Designing a minibinder for an AA1-like domain-containing protein from Massariosphaeria phaeospora

Target sequence: MQPATLLTILASVATASAGLIQRGCYTDSSKAMWGGQTGKDTATATIDTICSSAGLGGHFTAGQEKKHCQDVGYLYPNQKYHFSVKWTAPYGLDVAVLSEDDCKARLKNEVTGCWQGGKSNVAGFEFKSDPENYEGSCNA

Starting binder, 83 residues: QRRRFSRRELRRMRRHLRRIRAARSPAEIKAILRRARRETGLDPDRLHDLIEAVAKRDPAGFEPVATSPEFWRLFVQVQSEPQ

Modelled complex:
């Protein structure tokens, strides 16, 4: 039986692991913003669609980063919302699993708590929710 | 639930947006945005919502301002200044 492997999975859910939690709101005068409550609602709705195991959730290998970019031209042209999750493989732990609910909760915290986006490290996962402005589409 | 903006808040912000529309320089736009920030006391998200609320009520008048990347870049610069 491998209960230690299941405890490694606990790292993916632990917002209460204070020693592993780091939060940093982006605070730069050139940084884009979400765009008020309308922008934040758009970001959280996007997060609800992308956190499946086929998206940003599910299985990770060491150092794997999963990303999503959402074109958002509603409030002003060239707006993009970037979301990412990375397994940083702390202490050489090669694999981790991120539940859909944890993916949603962690990415949404950077939207609701940070008007220009932000990142956090929770239990070996790095979560980023990041509004950007640049010409072209997300995949250009 | 978000609190609705009062008629007074909308009217005062509309005056600010008319001045921004007539502004001749980025520095003038930023000065008006600083005054609006001080006058309303709103955080960046709520101030953005107030501007959007005014523009939605008069799109012919204010949609060019509310969709301008330059305007929103200046807005961000002002909101990033120390209080």
């Amino acid at each position: 039986m491998q209960p230690a492997t299941l405890l490694t999975i606990l790292a993916s859910v632990a917002t209460a692991s204070a020693g592993l939690i780091q939060r940093g709101c982006y605070t730069d005068s050139s940084k884009a913003m979400w765009g008020g409550q309308t922008g934040k609602d758009t970001a959280t709705a996007t997060i609800d669609t992308i956190c499946s195991s086929a998206g940003l959730g599910g299985h990770f290998t060491a150092g794997q980063e999963k990303k999503h970019c959402q074109d958002v031209g509603y409030l002003y042209p060239n707006q993009k919302y970037h979301f990412s999750v990375k397994w940083t493989a702390p202490y050489g732990l090669d694999v981790a699993v991120l539940s859909e609910d944890d993916c949603k909760a962690r990415l949404k915290n950077e939207v609701t708590g940070c008007w220009q986006g932000g990142k956090s490290n929770v239990a070996g996962f790095e979560f980023k929710s990041d509004p950007e402005n640049y010409e072209g589409s997300c995949n250009a | 639930q978000r609190r609705r903006f009062s008629r007074r808040e909308l009217r005062r912000m509309r005056r600010h947006l008319r001045r921004i529309r007539a502004a001749r320089s980025p520095a003038e736009i930023k000065a008006i945005l600083r005054r609006a920030r001080r006058e309303t006391g709103l955080d960046p998200d709520r101030l953005h919502d107030l501007i959007e609320a005014v523009a939605k009520r008069d799109p012919a008048g204010f949609e060019p301002v509310a969709t301008s990347p330059e305007f929103w870049r200046l807005f961000v610069q002002v909101q990033s200044e120390p209080q």

The site on the target combines loop residues (D28, S29, K31, M33, G35, G36, Y74, L75, Y76, W115 and Q116) with the helical residues Q37, T38 and K40. The starting binder meets it mainly through helix 3, which includes P44, D45, H48, D49 and E52, and helix 5, which includes W72, F75, V76, Q79 and S80. All structures and binding outcomes here come from computation, and none is measured. Each mutant is made from and compared with the parent, meaning the best design so far. Mutations always refer to binder residues.

1. What does D49->E do to the binder's affinity for the target?

Result: It sharply lowers predicted affinity. In the parent, D49 on helix 3 hydrogen-bonds to the backbone of target Q37. The mutant cannot be placed reliably on the target. Glutamate keeps the charge but adds a methylene group, so this backbone bond probably depends on aspartate's shorter reach. D49 stays.

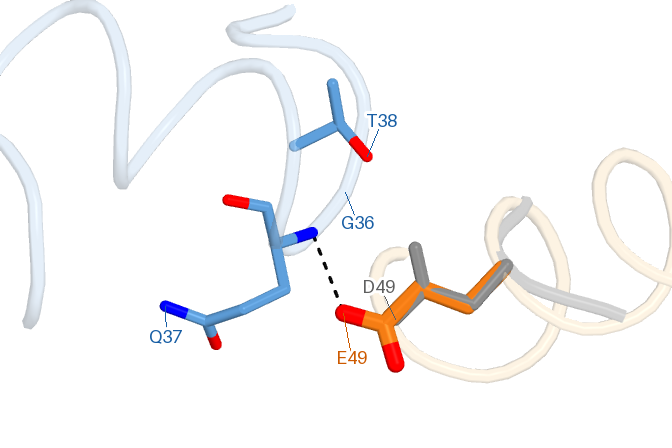
D49->E near target G36, Q37 and T38, with the old side chain in gray, the new one in orange and target residues in blue. Dashes in these pictures mark polar contacts in a single prediction; some don't hold up in repeat predictions, and the text doesn't count them.

2. What consequence does H48->K have for binding?

Result: Predicted binding becomes much weaker. H48, on helix 3, rests against target M33, G35, G36 and L75, whereas the lysine mutant has no dependable bound structure. A flat ring can lie close to glycines and nonpolar side chains, and a flexible, charged chain is probably a poor substitute. The parent is unchanged.

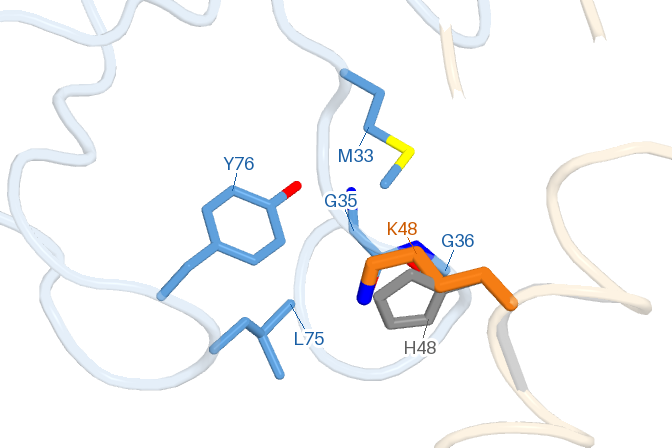
H48->K laid onto the parent's pose, with target M33, G35, G36, L75 and Y76.

3. Is T67->E bad news for binding?

Result: Yes, binding is predicted to suffer. T67, on helix 4, only grazes target L75, and glutamate grazes target Y76 instead. So small a shift does not explain the loss, although a negative charge may be unwelcome here. T67 stays.

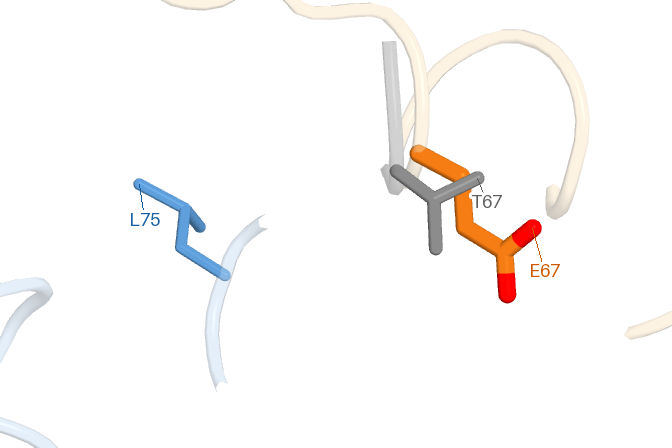
T67->E beside target L75.

4. Is T67->R worth making?

Result: Not for binding, as no real change is expected. Arginine brushes target L75 just as threonine does. This position at the rim evidently has room for a long, positive side chain but gains nothing from it. The mutation is not kept.

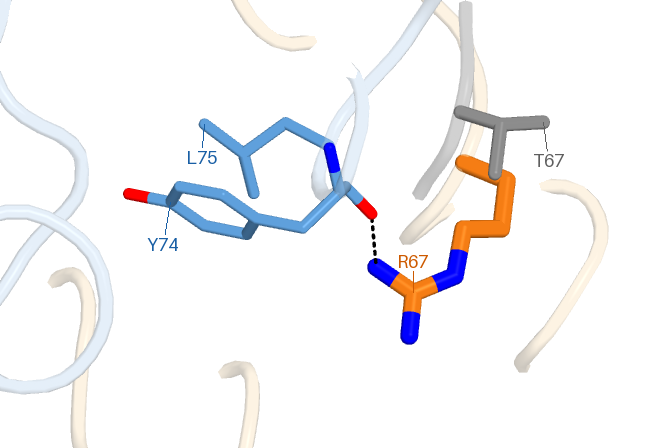
T67->R beside target Y74 and L75.

5. How does P44->L affect the binder's affinity?

Result: Predicted affinity drops steeply. P44, on helix 3, sits against target W115, and with leucine the model finds no convincing binding arrangement. Proline rings often pack well on tryptophan, and they also restrain the backbone. Leucine is nonpolar too, but may lack the necessary shape or rigidity. P44 is retained.

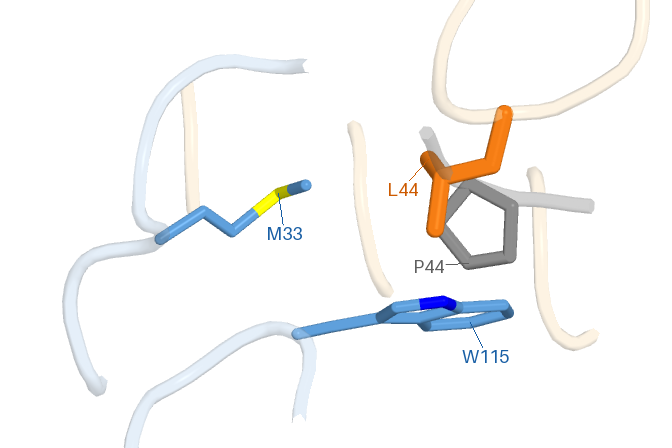
P44->L with target M33 and W115.

6. What follows for binding from H48->F?

Result: Binding is predicted to become stronger. Phenylalanine covers the same target residues as histidine: M33, G35, G36 and L75. The gain therefore probably comes from the quality of the contact. Unlike the lysine tried earlier, phenylalanine preserves a flat ring, and it has no polar nitrogens to bury against this largely nonpolar patch. This mutant becomes the parent.

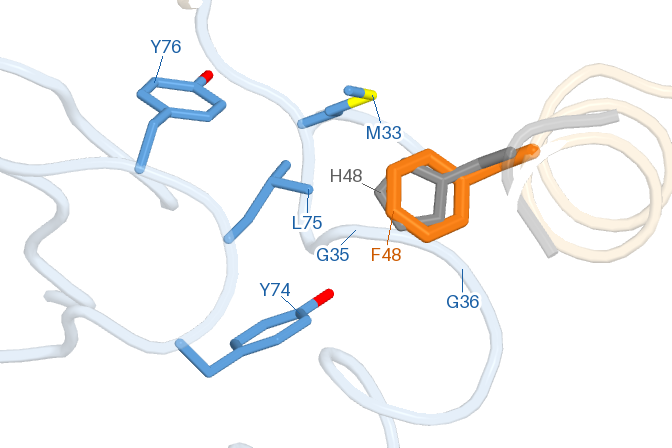
H48->F with target M33, G35, G36, Y74, L75 and Y76.

7. Does A66->F spell trouble for binding?

Result: No, predicted binding rises. A66, on helix 4, hardly reaches target L75, while phenylalanine packs against it. The larger side chain appears to bridge a gap and extend the nonpolar interface. The new parent carries F48 and F66.

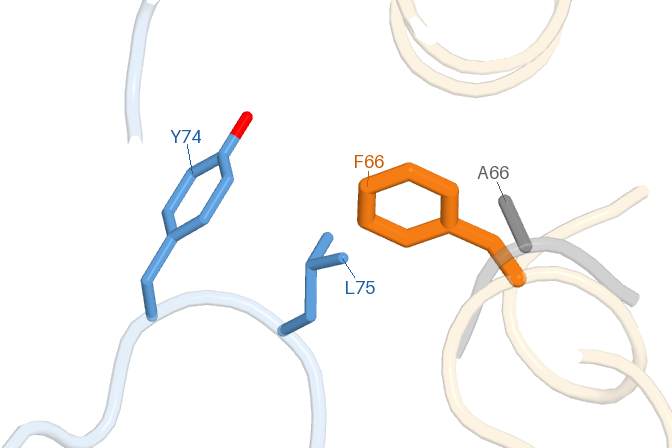
A66->F beside target Y74 and L75.

8. Would P44->R be worthwhile?

Result: Probably not, since binding is predicted to fall a long way. Proline's contact with target W115 gives way to a complex that cannot be modelled with confidence. Arginine can stack on tryptophan in other proteins, but here, like leucine, it seems unable to replace the compact, rigid ring. The parent keeps P44.

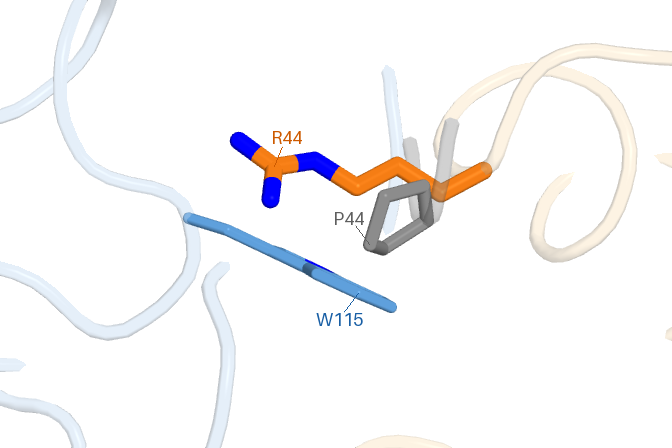
P44->R beside target W115.

9. What does P44->M do to affinity?

Result: It greatly lowers predicted affinity. Again, no trustworthy bound structure emerges in place of the one with proline against target W115. Branched, charged and flexible nonpolar replacements all fare badly, which suggests a need for proline's own geometry. The mutation is dropped.

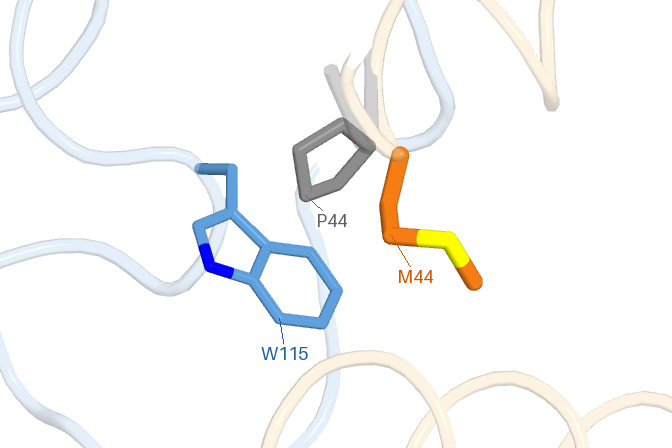
P44->M laid onto the parent's pose, beside target W115.

10. What consequence does T67->I have for binding?

Result: Essentially none is predicted. In the current parent, T67 lightly touches target L75 and Y76, and isoleucine does the same. Extra nonpolar character probably offers little when so little of the side chain meets the target. T67 remains.

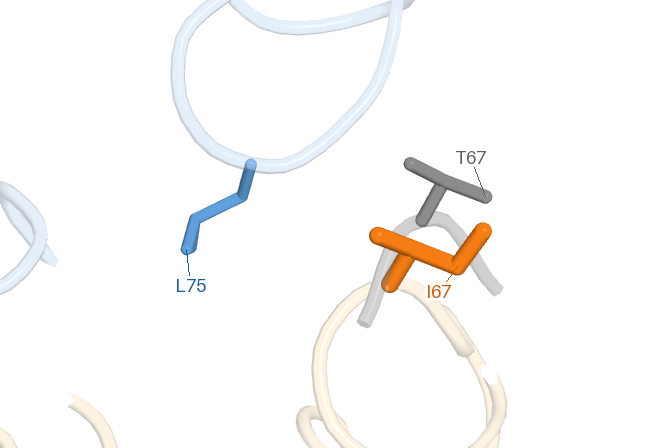
T67->I beside target L75.

11. Is F66->Q bad news for binding?

Result: Yes, predicted binding weakens. F66 packs against target L75, but glutamine makes no consistent contact with the target. Binder F48 also loses its packing with target Y74, and binder E52 loses its hydrogen bond to that tyrosine. Together with the alanine comparison, this suggests that a large nonpolar group here both covers L75 and steadies nearby contacts. F66 is kept.

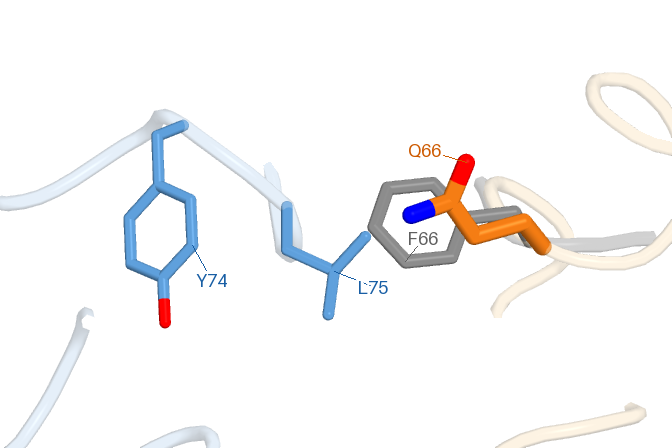
F66->Q beside target Y74 and L75.

12. Is Q79->M worth making?

Result: Probably, yes, as a gain in binding is predicted. Position 79, on helix 5, lies against target W115 both before and after. Methionine has a similar reach to glutamine but replaces the polar amide with a thioether, which likely suits the tryptophan ring better. M79 joins F48 and F66 in the parent.

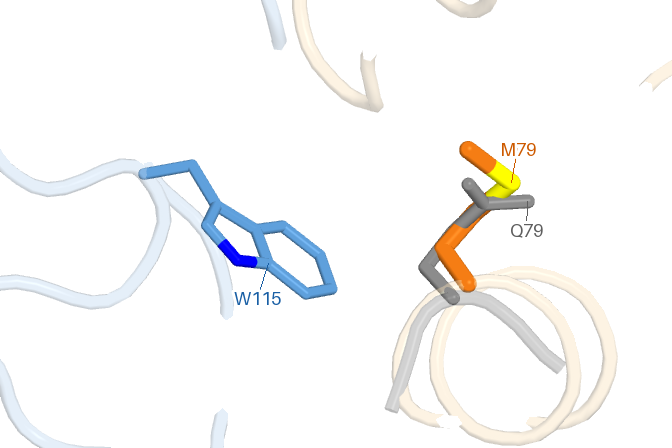
Q79->M beside target W115.

13. How does T67->K affect affinity?

Result: Predicted affinity holds steady. Threonine only skims target L75 and Y76, whereas lysine packs against L75 and hydrogen-bonds to the backbone of target Y74 and L75. These added contacts bring no clear benefit, perhaps because ordering a flexible side chain and displacing water offset them. The parent retains T67.

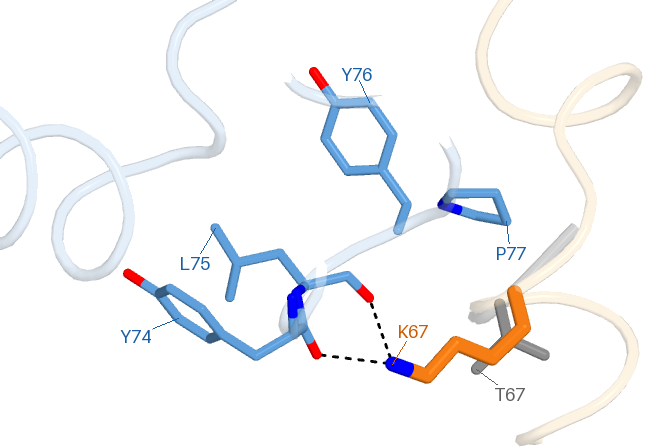
T67->K with target Y74, L75, Y76 and P77.

14. What follows for binding from R3->F?

Result: Modelled binding is about the same. R3, in the binder's N-terminal loop, has only a glancing contact with target Q37, and phenylalanine has no lasting contact at all. The arginine apparently contributes little, and the ring finds no surface to cover. The mutation is not carried forward.

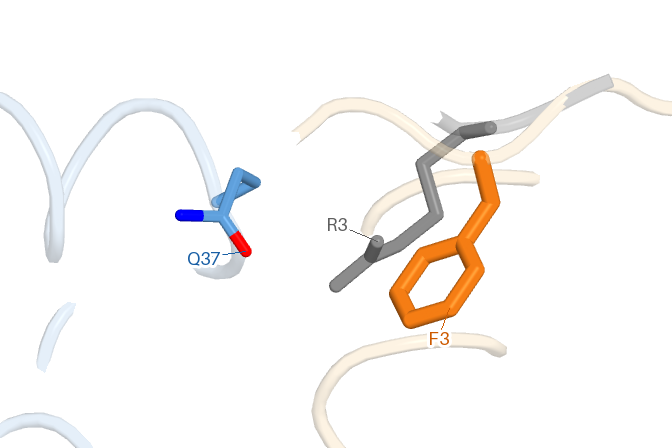
R3->F near target Q37.

15. Does E52->L spell trouble for binding?

Result: Yes, binding is expected to decline. E52, on helix 3, hydrogen-bonds to target T38 and Y74. Leucine cannot form these bonds and merely brushes target L75. Binder D49 gains packing with target G36, but binder F48, F66 and P69 lose theirs with target Y74, L75 and Y76, respectively. The glutamate's bonds may thus help align the binder with the whole Y74 to Y76 loop. E52 stays.

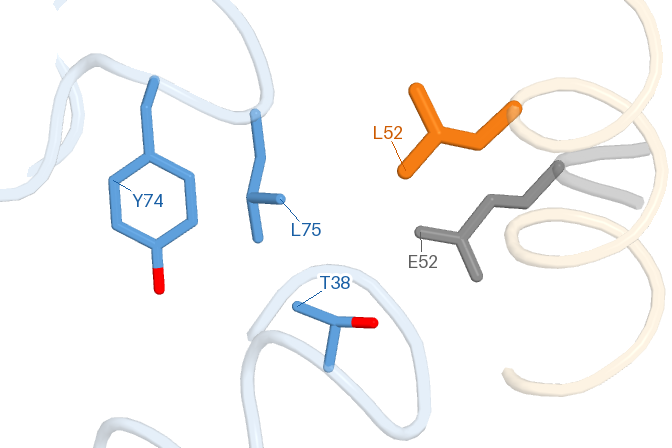
E52->L with target T38, Y74 and L75.

16. Would S80->R be worthwhile?

Result: Not for binding, where little change is predicted. S80, on helix 5, sits against target S29. Arginine keeps that contact, extends to target T27 and W115, and hydrogen-bonds to the T27 backbone. As with lysine at position 67, the wider reach may not repay the cost of fixing a long, charged chain in place. S80 remains.

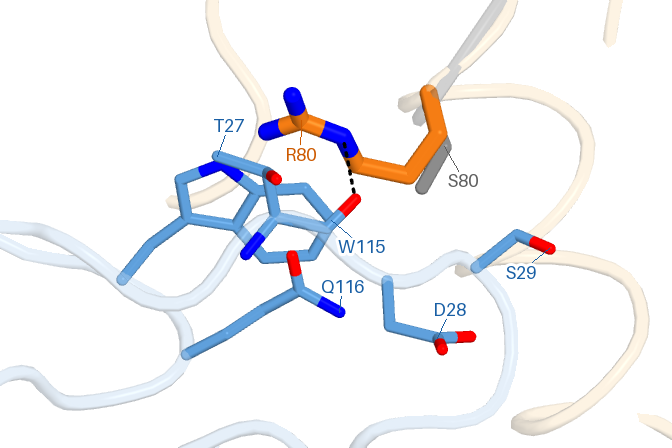
S80->R with target T27, D28, S29, W115 and Q116.

17. What does F75->I do to the binder's affinity?

Result: It lowers predicted affinity. Binder F75, on helix 5, packs against target M33, which isoleucine scarcely reaches. Contacts between binder F48 and target Y74, and between binder P69 and target Y76, also disappear. The smaller, branched side chain probably leaves M33 less well covered and loosens the surrounding fit. F75 is retained.

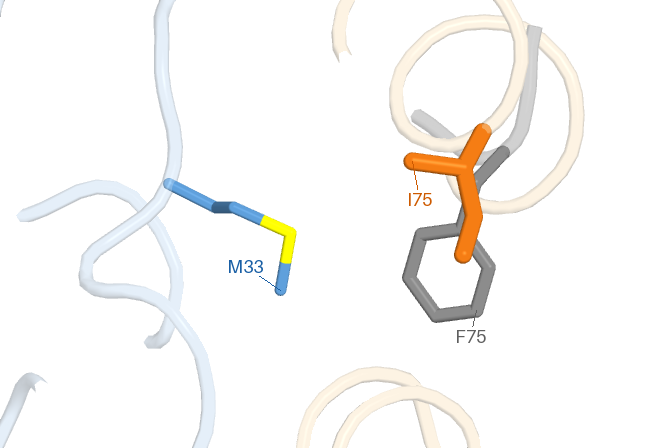
F75->I beside target M33.

The best design overall is the mutant from paragraph 12, which carries H48->F, A66->F and Q79->M. It is predicted to bind far better than the starting binder, and its interface is modelled with confidence.

Final sequence: QRRRFSRRELRRMRRHLRRIRAARSPAEIKAILRRARRETGLDPDRLFDLIEAVAKRDPAGFEPVFTSPEFWRLFVQVMSEPQ

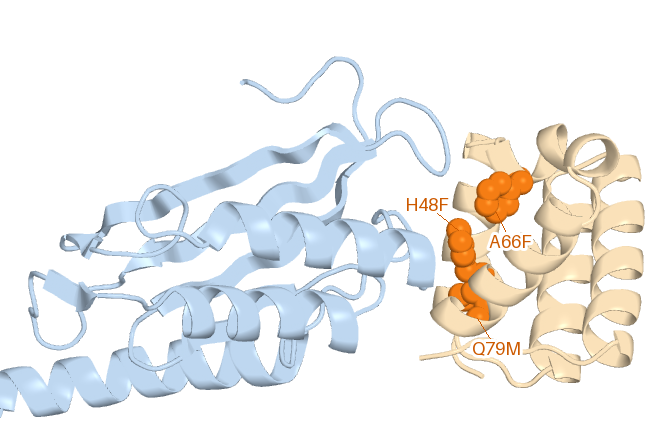
The final complex, with the target in pale blue, the binder in pale orange and the side chains that differ from the start as orange spheres.

For this target, the predictions favor broad nonpolar coverage held in place by well-positioned polar contacts. They favor aromatic rings at binder positions 48, 66 and 75: F48 lies across target M33, G35, G36, Y74 and L75, F66 covers target Y74 and L75, and F75 meets target M33. Against target W115, they favor proline at binder position 44 and methionine over glutamine at 79. The preferred polar residues are binder D49, bonding to the target's Q37 backbone, and binder E52, bonding to target T38 and Y74. Binder P69, W72 and V76 add packing, and binder D45 forms a salt bridge with target K40, but these positions are not tested by mutation.

The predictions argue against replacing P44, lengthening D49, removing the hydrogen bonds of E52, or trading the rings at 48, 66 and 75 for lysine, glutamine and isoleucine, respectively. They also disfavor glutamate at 67. The other mutations tried at binder positions 3, 67 and 80 leave predicted binding much the same, even when they add hydrogen bonds. The modelled gains all come from better-suited nonpolar side chains on the target's surfaces around M33, L75 and W115.